# Side-chain replacements in a minibinder against an Acetobacter type VI secretion-associated protein

The target is a type VI secretion-associated protein from Acetobacter, possibly just one domain of it.

Target sequence: MIAPYVGYYGKLPSRGDFLRGGLPDDMNDRLHDWITHQIAGSRERLGDAFEEVWHAAPFWHFTITSGRLSPNCAVTGVWAPSVDKVGRCFPFVLAIVHDPRDVLYRALAPFSDVVRDAIASGKDPDVVDQEITRLCGYPWPSAPPERDIWWLETHSGPQVTLRCALPVDQAFDWLLTTPDRGRGS

Starting minibinder sequence: MKYFDLDEYTEKGSVFFDVMIALIVKKGFDFDLEEFLSVLKDLGYSDEDLKEFEEMYKALGFN

Predicted complex (target, then binder):
């Protein structure tokens, strides 16, 4: 059993370059490769609509246990559509690397809030690092679904879920086009 | 609980999103349920199929 740890990869509006924190280099590379290929494909498929779709796209939570991001660990995290300082579309992914027998879904909401605030308010990555450190002192949660899954966490209702490791092609476009029922507007 | 499930992929789930994306490419988010179902009806889906697509549309929170 390993102690869980938290890191991130992606872009925030406060910076112009790719941000890395706390994740292994091979995991950062896998995220980068998947994201860049899928964004390129989505731009081709959505054409002129891509920017509007991206800016309206919801946050997702995910758990990936199949080894696509980490061969020995589960990765549970937050997918957030984001931009860099000059407005280029790229996500910010916060990831908790943990024992595959653990499920952290209750712990995700505070991390989602940190990410949402960082994007909305243009927070520096150092603030994100501080909030991650503060939140890692909280208890980790109970027993899991044992499969790859993505979900929208709604305020009080049923979840919208996609059972997929790393979505590609049309499934990636589904991440971008599913409305966020809990957010209104 | 309402959800889409890629591991138990249904033909209807794939069609739902392909039609949704086609509408978004054409009109952005300027469409409603009636228009969405009209596209599916024109593609030849039965009234029973249209009920399932309507349930998916509402479950996903499209207006």
């Amino acid at each position: 059993m390993i102690a869980p740890y938290v890191g991130y990869y992606g872009k925030l509006p406060s910076r112009g370059d790719f941000l890395r924190g706390g994740l292994p280099d091979d995991m950062n590379d896998r995220l980068h490769d998947w994201i860049t290929h899928q964004i390129a494909g989505s731009r081709e498929r959505l054409g002129d609509a891509f920017e509007e779709v991206w800016h309206a796209a919801p946050f997702w939570h995910f758990t990936i246990t199949s080894g696509r991001l980490s061969p020995n660990c589960a990765v549970t995290g937050v997918w957030a559509p984001s931009v860099d300082k000059v407005g280029r579309c790229f996500p910010f992914v916060l990831a908790i690397v943990h024992d595959p027998r653990d499920v952290l879904y209750r712990a995700l909401a505070p991390f989602s809030d940190v990410v949402r605030d960082a994007i909305a308010s243009g927070k520096d990555p150092d603030v994100v690092d501080q909030e991650i450190t503060r939140l890692c002192g909280y208890p980790w949660p109970s027993a899991p679904p044992e499969r790859d899954i993505w979900w929208l966490e709604t305020h009080s209702g049923p979840q919208v879920t996609l059972r997929c490791a790393l979505p590609v092609d049309q499934a990636f476009d589904w991440l971008l086009t599913t409305p966020d029922r809990g957010r209104g507007s | 609980m309402k959800y889409f499930d890629l591991d138990e992929y249904t033909e209807k789930g794939s069609v739902f999103f392909d039609v949704m994306i086609a509408l978004i490419v054409k009109k952005g988010f300027d469409f409603d349920l009636e228009e969405f179902l009209s596209v599916l009806k024109d593609l030849g889906y039965s009234d029973e199929d249209l009920k399932e697509f309507e349930e998916m549309y509402k479950a996903l929170g499209f207006n």

All structures and binding changes described here are computed predictions, and none is an experimental observation.

Round 1. L60→A, in the binder's third helix, comes out behind the starting design in the prediction. Alanine removes most of a hydrophobic side chain, which could cost packing within the binder or against the target. Neither version can be placed reliably on the target, so contacts cannot decide the matter. The starting design remains the reference, the best design so far, on which each replacement is made.

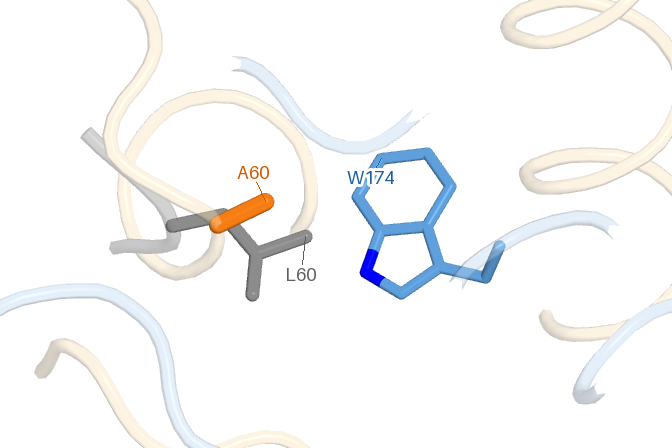
L60→A near target W174, with the old binder laid onto the new pose; in the close-ups the old side chain is gray, the new one orange and target residues blue. Dashes in these pictures mark polar contacts in a single prediction; some don't hold up in repeat predictions, and the text doesn't count them.

Round 2. L60→N also gives a poorer predicted binder and is dropped. Asparagine is close to leucine in size but polar. Together with the alanine result, this suggests that the position needs hydrophobic bulk, although the binding geometry is again uncertain.

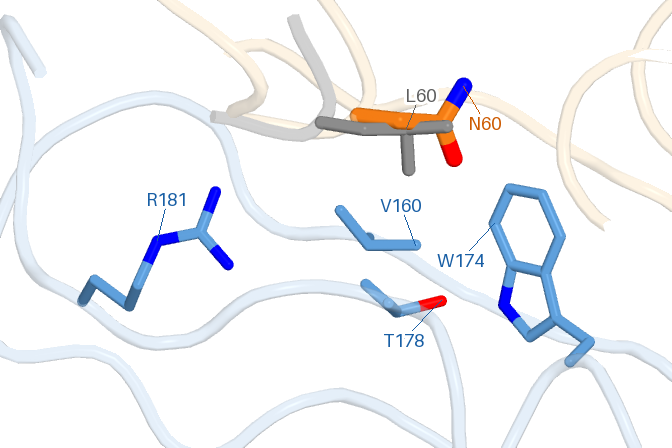
L60→N with target V160, W174, T178 and R181.

Round 3. With F4→Y, in the binder's first strand, predicted affinity is about level with the reference. Tyrosine keeps the aromatic ring and adds a hydroxyl, which appears to make little difference. There is still no dependable placement on the target, and F4 stays.

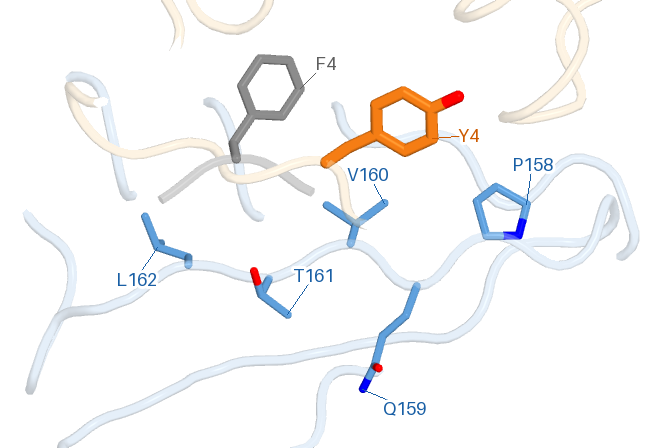
F4→Y beside target residues P158 to L162.

Round 4. I21→A, in the binder's first helix, lowers predicted affinity. A branched hydrophobic side chain shrinks to a methyl group, so lost nonpolar packing is a plausible cause. With both complexes poorly defined, no particular contact can be blamed. The reference is unchanged.

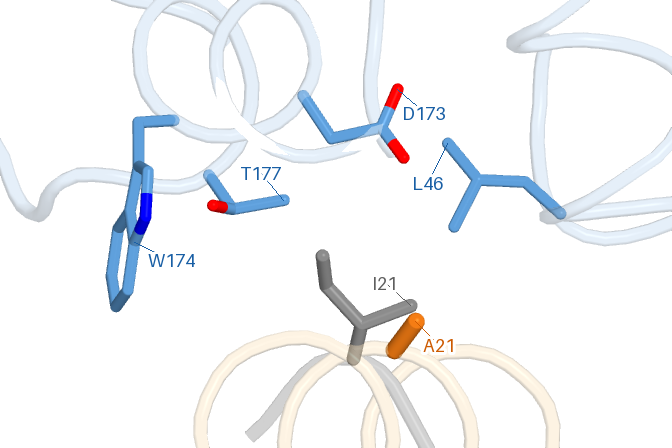
I21→A with target L46, D173, W174 and T177.

Round 5. Y3→E, in the first strand, comes out far ahead in the prediction and becomes the reference. The tyrosine version had no well-defined position on the target, but this one does. E3 lies against the target's T161 and R163 and forms a salt bridge with R163. On either side of it, binder K2 and F4 make backbone hydrogen bonds to target T161 and R163, respectively, pairing the two strands. A negative charge facing the arginine probably helps fix that alignment.

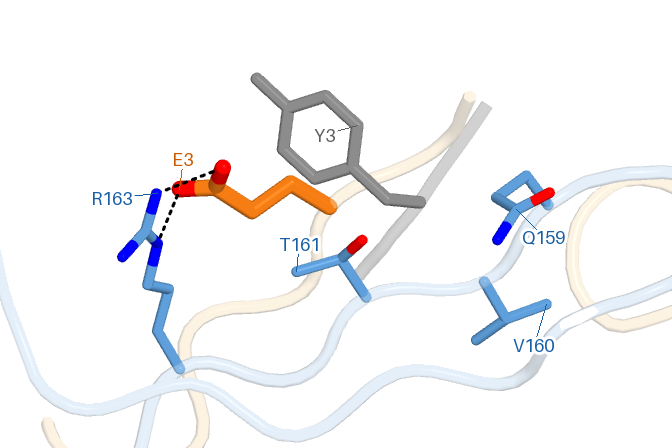
Y3→E with target Q159, V160, T161 and R163.

Round 6. D7→S, in the loop after that strand, yields a far poorer predicted binder. In the reference, D7 forms a salt bridge with the target's R147 and rests against C164. Serine is shorter and uncharged, and the model can no longer settle on a placement for the binder. The acidic group seems important beside this arginine-bearing patch, and D7 is kept.

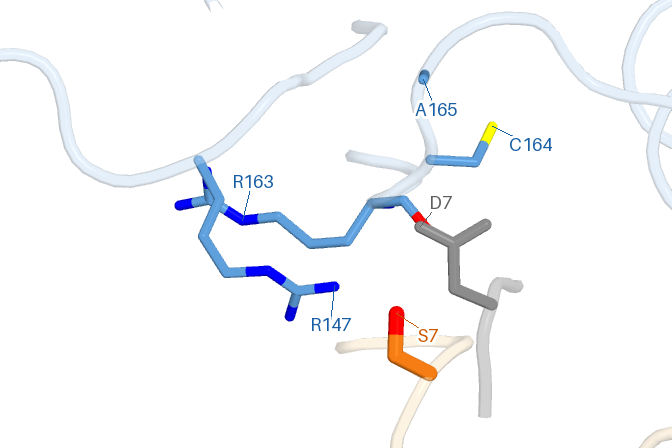
D7→S with target R147, R163, C164 and A165, the variant laid onto the earlier design's pose.

Round 7. Predicted affinity is far lower after L6→V, in the same loop. L6 nestles among the target's L162, C164, A171 and W174, while its backbone hydrogen-bonds to R163. With valine the binding geometry becomes uncertain. Valine is shorter and branches closer to the backbone, so it probably cannot fill this hydrophobic pocket as leucine does. L6 stays.

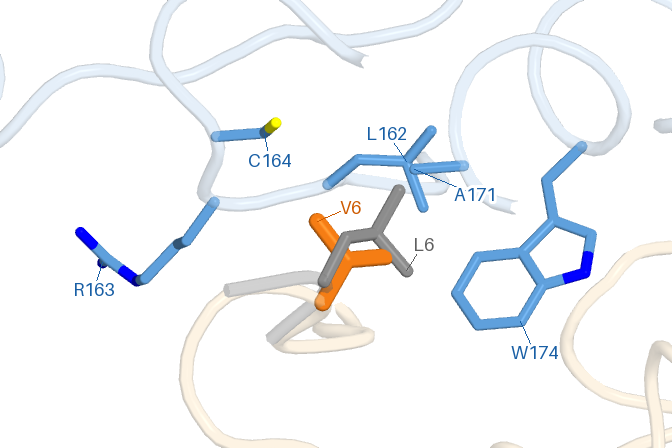
L6→V among target L162, R163, C164, A171 and W174.

Round 8. F17→A, in the first helix, leaves predicted affinity essentially unchanged. The phenylalanine touches target Q170, D173 and W174, whereas alanine reaches only Q170, and binder Y9 loses its hydrogen bond to Q170. Meanwhile binder I21 gains contact with target R45 and D173, and binder M56 with target W174. These gains may offset the missing ring. The replacement is not carried forward.

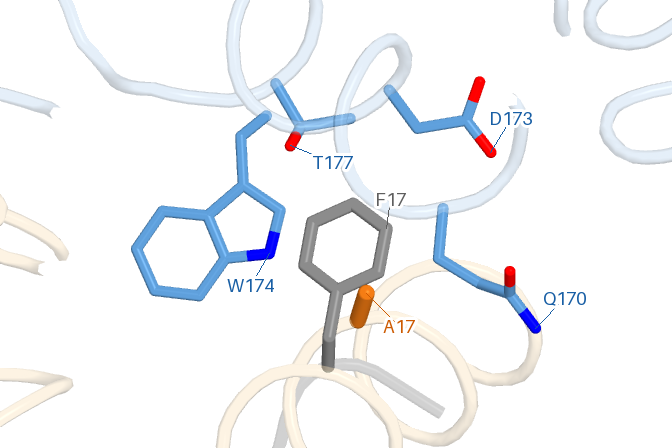
F17→A with target Q170, D173, W174 and T177.

Round 9. E3→K falls far behind the reference in the prediction. The salt bridge from position 3 to target R163 disappears, and the lysine lies against target Q159. The strand pairing slips by two residues: binder F4 now hydrogen-bonds to Q159 and binder L6 to T161, and F4 leaves target L162. Binder D5 picks up a salt bridge to R163, apparently without making up the loss. A positive charge likely suits the site beside R163 poorly, and E3 is retained.

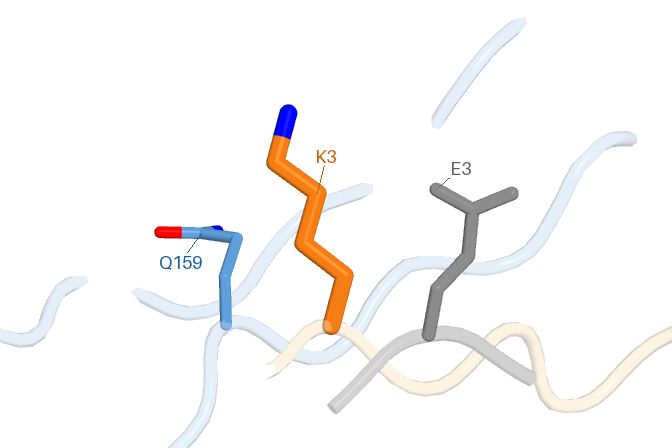
E3→K beside target Q159, with the old binder laid onto the new pose.

Round 10. S14→Q, in the first helix, makes a poorer predicted binder. Both side chains only graze target Q170, so the local contacts do not explain the result. Farther away, the strand slips as it did with lysine at position 3, with binder F4 pairing to target Q159 and binder E3 losing contact with target R163. That shift may contribute, but its link to the glutamine is unclear. S14 stays.

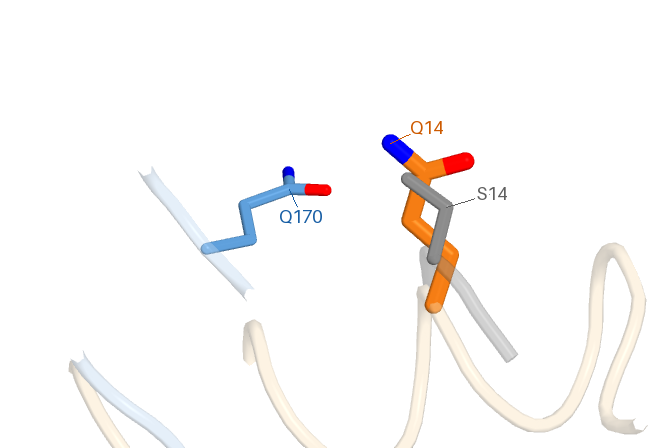
S14→Q beside target Q170.

Round 11. F17→I raises predicted affinity, and Y3→E + F17→I becomes the reference. Isoleucine meets the same target residues as phenylalanine: Q170, D173 and W174. Binder I21 gains contact with target D173, binder F29 reaches target A56, and binder A59 makes a backbone hydrogen bond to target R181, while binder Y9 lets go of Q170. Since alanine merely matched phenylalanine, a middle size may work best, letting the helix settle while still covering this surface.

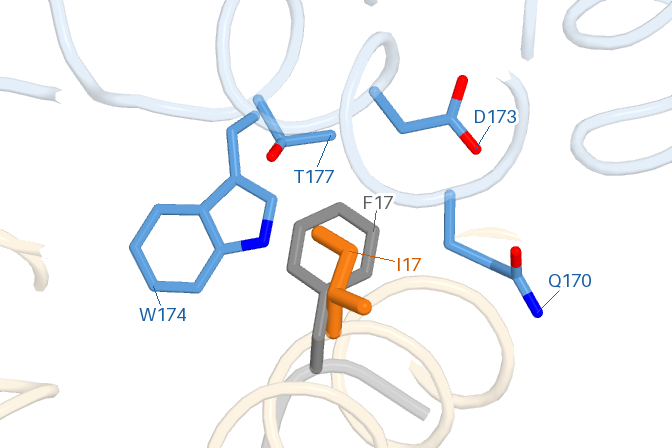
F17→I with target Q170, D173, W174 and T177.

Round 12. F62→V, in the binder's C-terminal loop, comes out behind in the prediction. Both residues touch the target's P179, but the variant loses the hydrogen bond between binder A59 and target R181. Aromatic rings stack well against proline, and the smaller valine may hold this end of the binder less securely. F62 is kept.

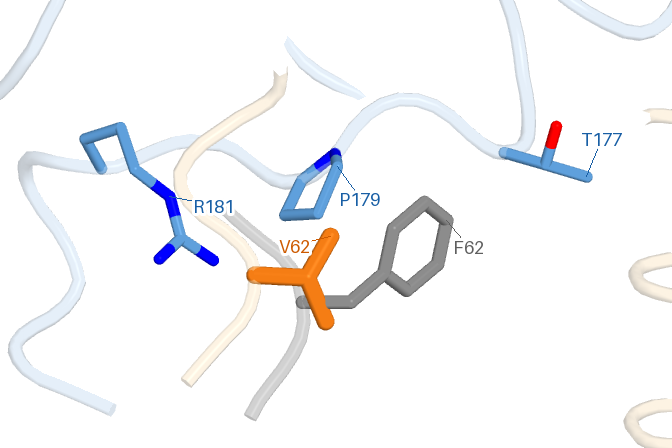
F62→V with target T177, P179 and R181.

Round 13. G28→F, in the loop after the first helix, gives much lower predicted affinity. The glycine only brushes target E52, and with phenylalanine there the binder has no reliable placement. Glycine can adopt backbone angles that other residues resist, so the replacement may distort the turn or crowd the target's helix. The reference stands.

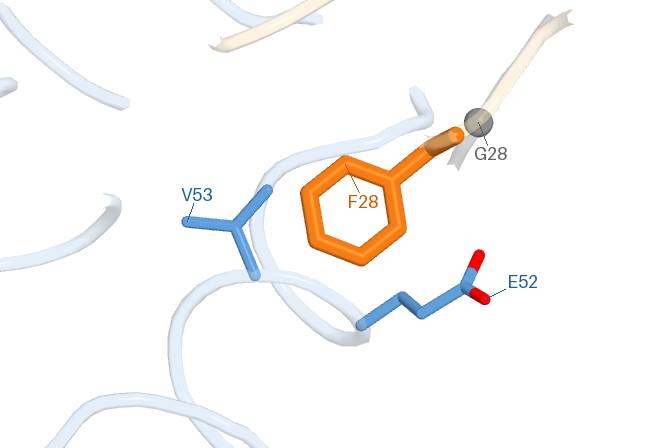
G28→F near target E52 and V53.

Round 14. The V25→A variant, altered in the first helix, is a poorer predicted binder. Alanine still touches target L46, as valine does, but binder I21, one helical turn away, loses its own contact with L46. The two branched side chains probably cover that leucine together, and trimming one loosens the patch. V25 stays.

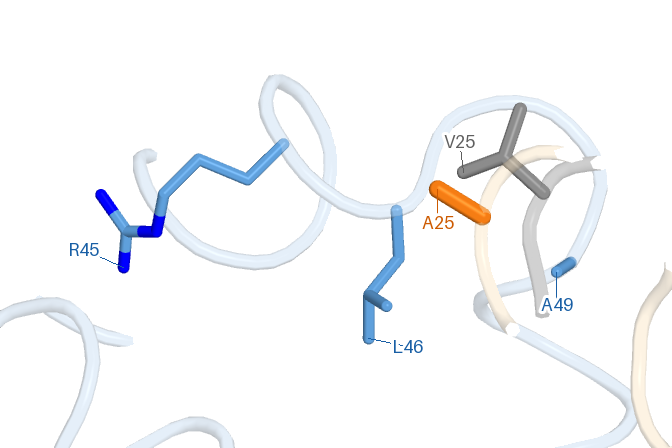
V25→A with target R45, L46 and A49.

Round 15. Predicted affinity drops with G61→A, in the C-terminal loop. Glycine skims target P179 and R181, while alanine makes no consistent contact. Binder A59 loses its hydrogen bond to R181, binder E3 leaves target T161, and binder I17 trades target Q170 for T177, though binder F29 gains P179. The added methyl may disturb a backbone shape that favors glycine and so shift the binder. G61 is retained.

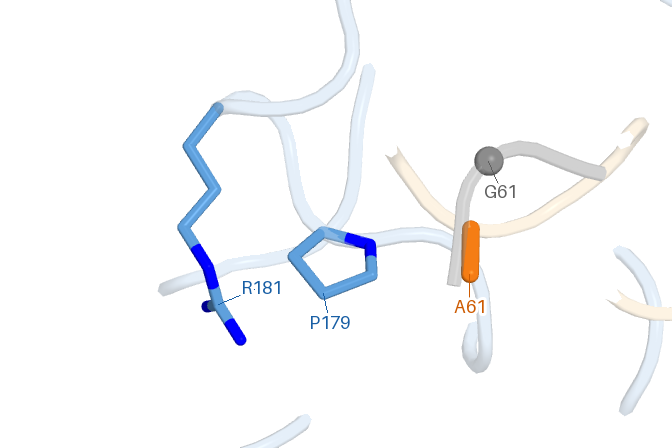
G61→A near target P179 and R181.

Round 16. M20→I, in the first helix, comes out ahead in the prediction, making Y3→E + F17→I + M20→I the reference. Methionine has no consistent contact with the target, and isoleucine only just reaches target T177. Binder I24, however, now rests against target V53. The benefit may be indirect, with the less flexible side chain helping to position the helix, but the contacts give only a partial explanation.

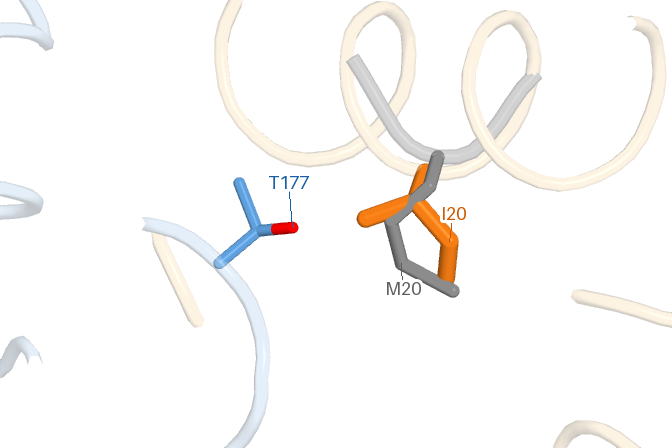
M20→I beside target T177.

Round 17. D18→S, also in the first helix, is about even with the reference in the prediction. Aspartate makes marginal contact with target Q170, and serine forms a hydrogen bond to it. Such a bond can bring little net benefit when water could satisfy both partners instead. D18 stays.

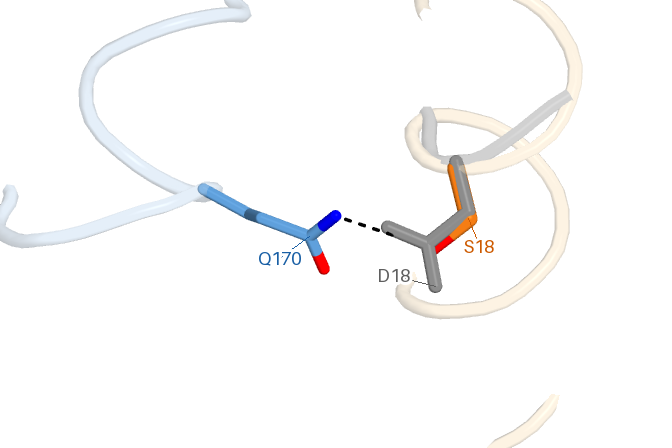
D18→S beside target Q170.

Round 18. L6→F produces a far poorer predicted binder and is dropped. The ring keeps leucine's contacts with target L162, A171 and W174, and the backbone bond to R163 survives, but contact with C164 goes. Binder D7 loses both C164 and its own backbone bond to R163, and binder I24 leaves target V53. New hydrogen bonds from binder S14 and D18 to target Q170 apparently do not compensate. With valine also far behind, the pocket seems to need leucine's particular size and shape.

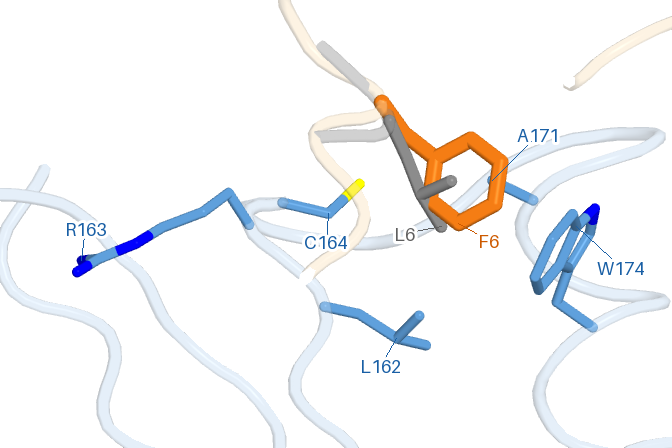
L6→F among target L162, R163, C164, A171 and W174.

The best design overall is Y3→E + F17→I + M20→I. It is a far better predicted binder than the starting design, and its interface is modelled with confidence.

Final minibinder sequence: MKEFDLDEYTEKGSVFIDVIIALIVKKGFDFDLEEFLSVLKDLGYSDEDLKEFEEMYKALGFN

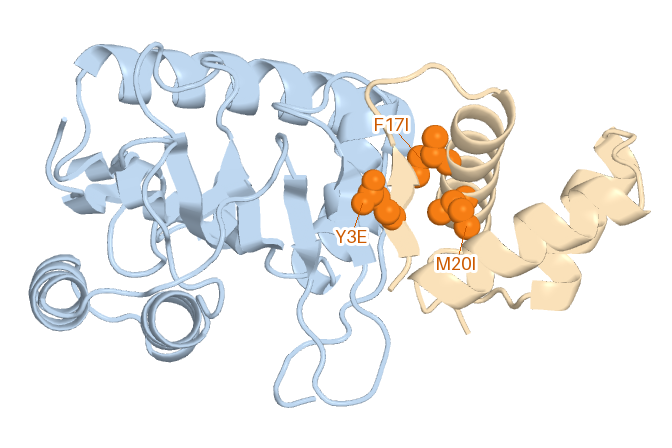
The whole final complex, with the target pale blue, the binder pale orange and the side chains that differ from the start shown as orange spheres.

The predictions favor a binder that pairs a strand with the target's Q159 to R163, using the backbone of binder K2, F4, L6 and D7. Acidic side chains suit this edge: binder E3 meets target R163, and binder D5 bridges target R147 and R163. Aspartate is also preferred to serine at binder position 7. On the hydrophobic side, binder F4 covers target V160, L162 and W174, and position 6 favors leucine in the pocket formed by target L162, C164, A171 and W174.

Beyond the strand, the predictions favor a nonpolar surface. Binder F16, I17 and L60 gather around target W174, with isoleucine the best residue tried at both 17 and 20. Binder I21, I24, V25 and F29 cover the target's helical surface from R45 to A56, and binder F62 rests on target P179.

The changes to avoid, according to the predictions, are a positive charge at binder position 3, loss of the acid at 7, and a smaller or larger residue at 6. Trimming the hydrophobic side chains at 21, 25, 60 or 62, putting a polar residue at 60, lengthening S14 to glutamine, and replacing the loop glycines at 28 and 61 are also disfavored. An extra hydrogen bond to target Q170 is not enough on its own to raise predicted affinity.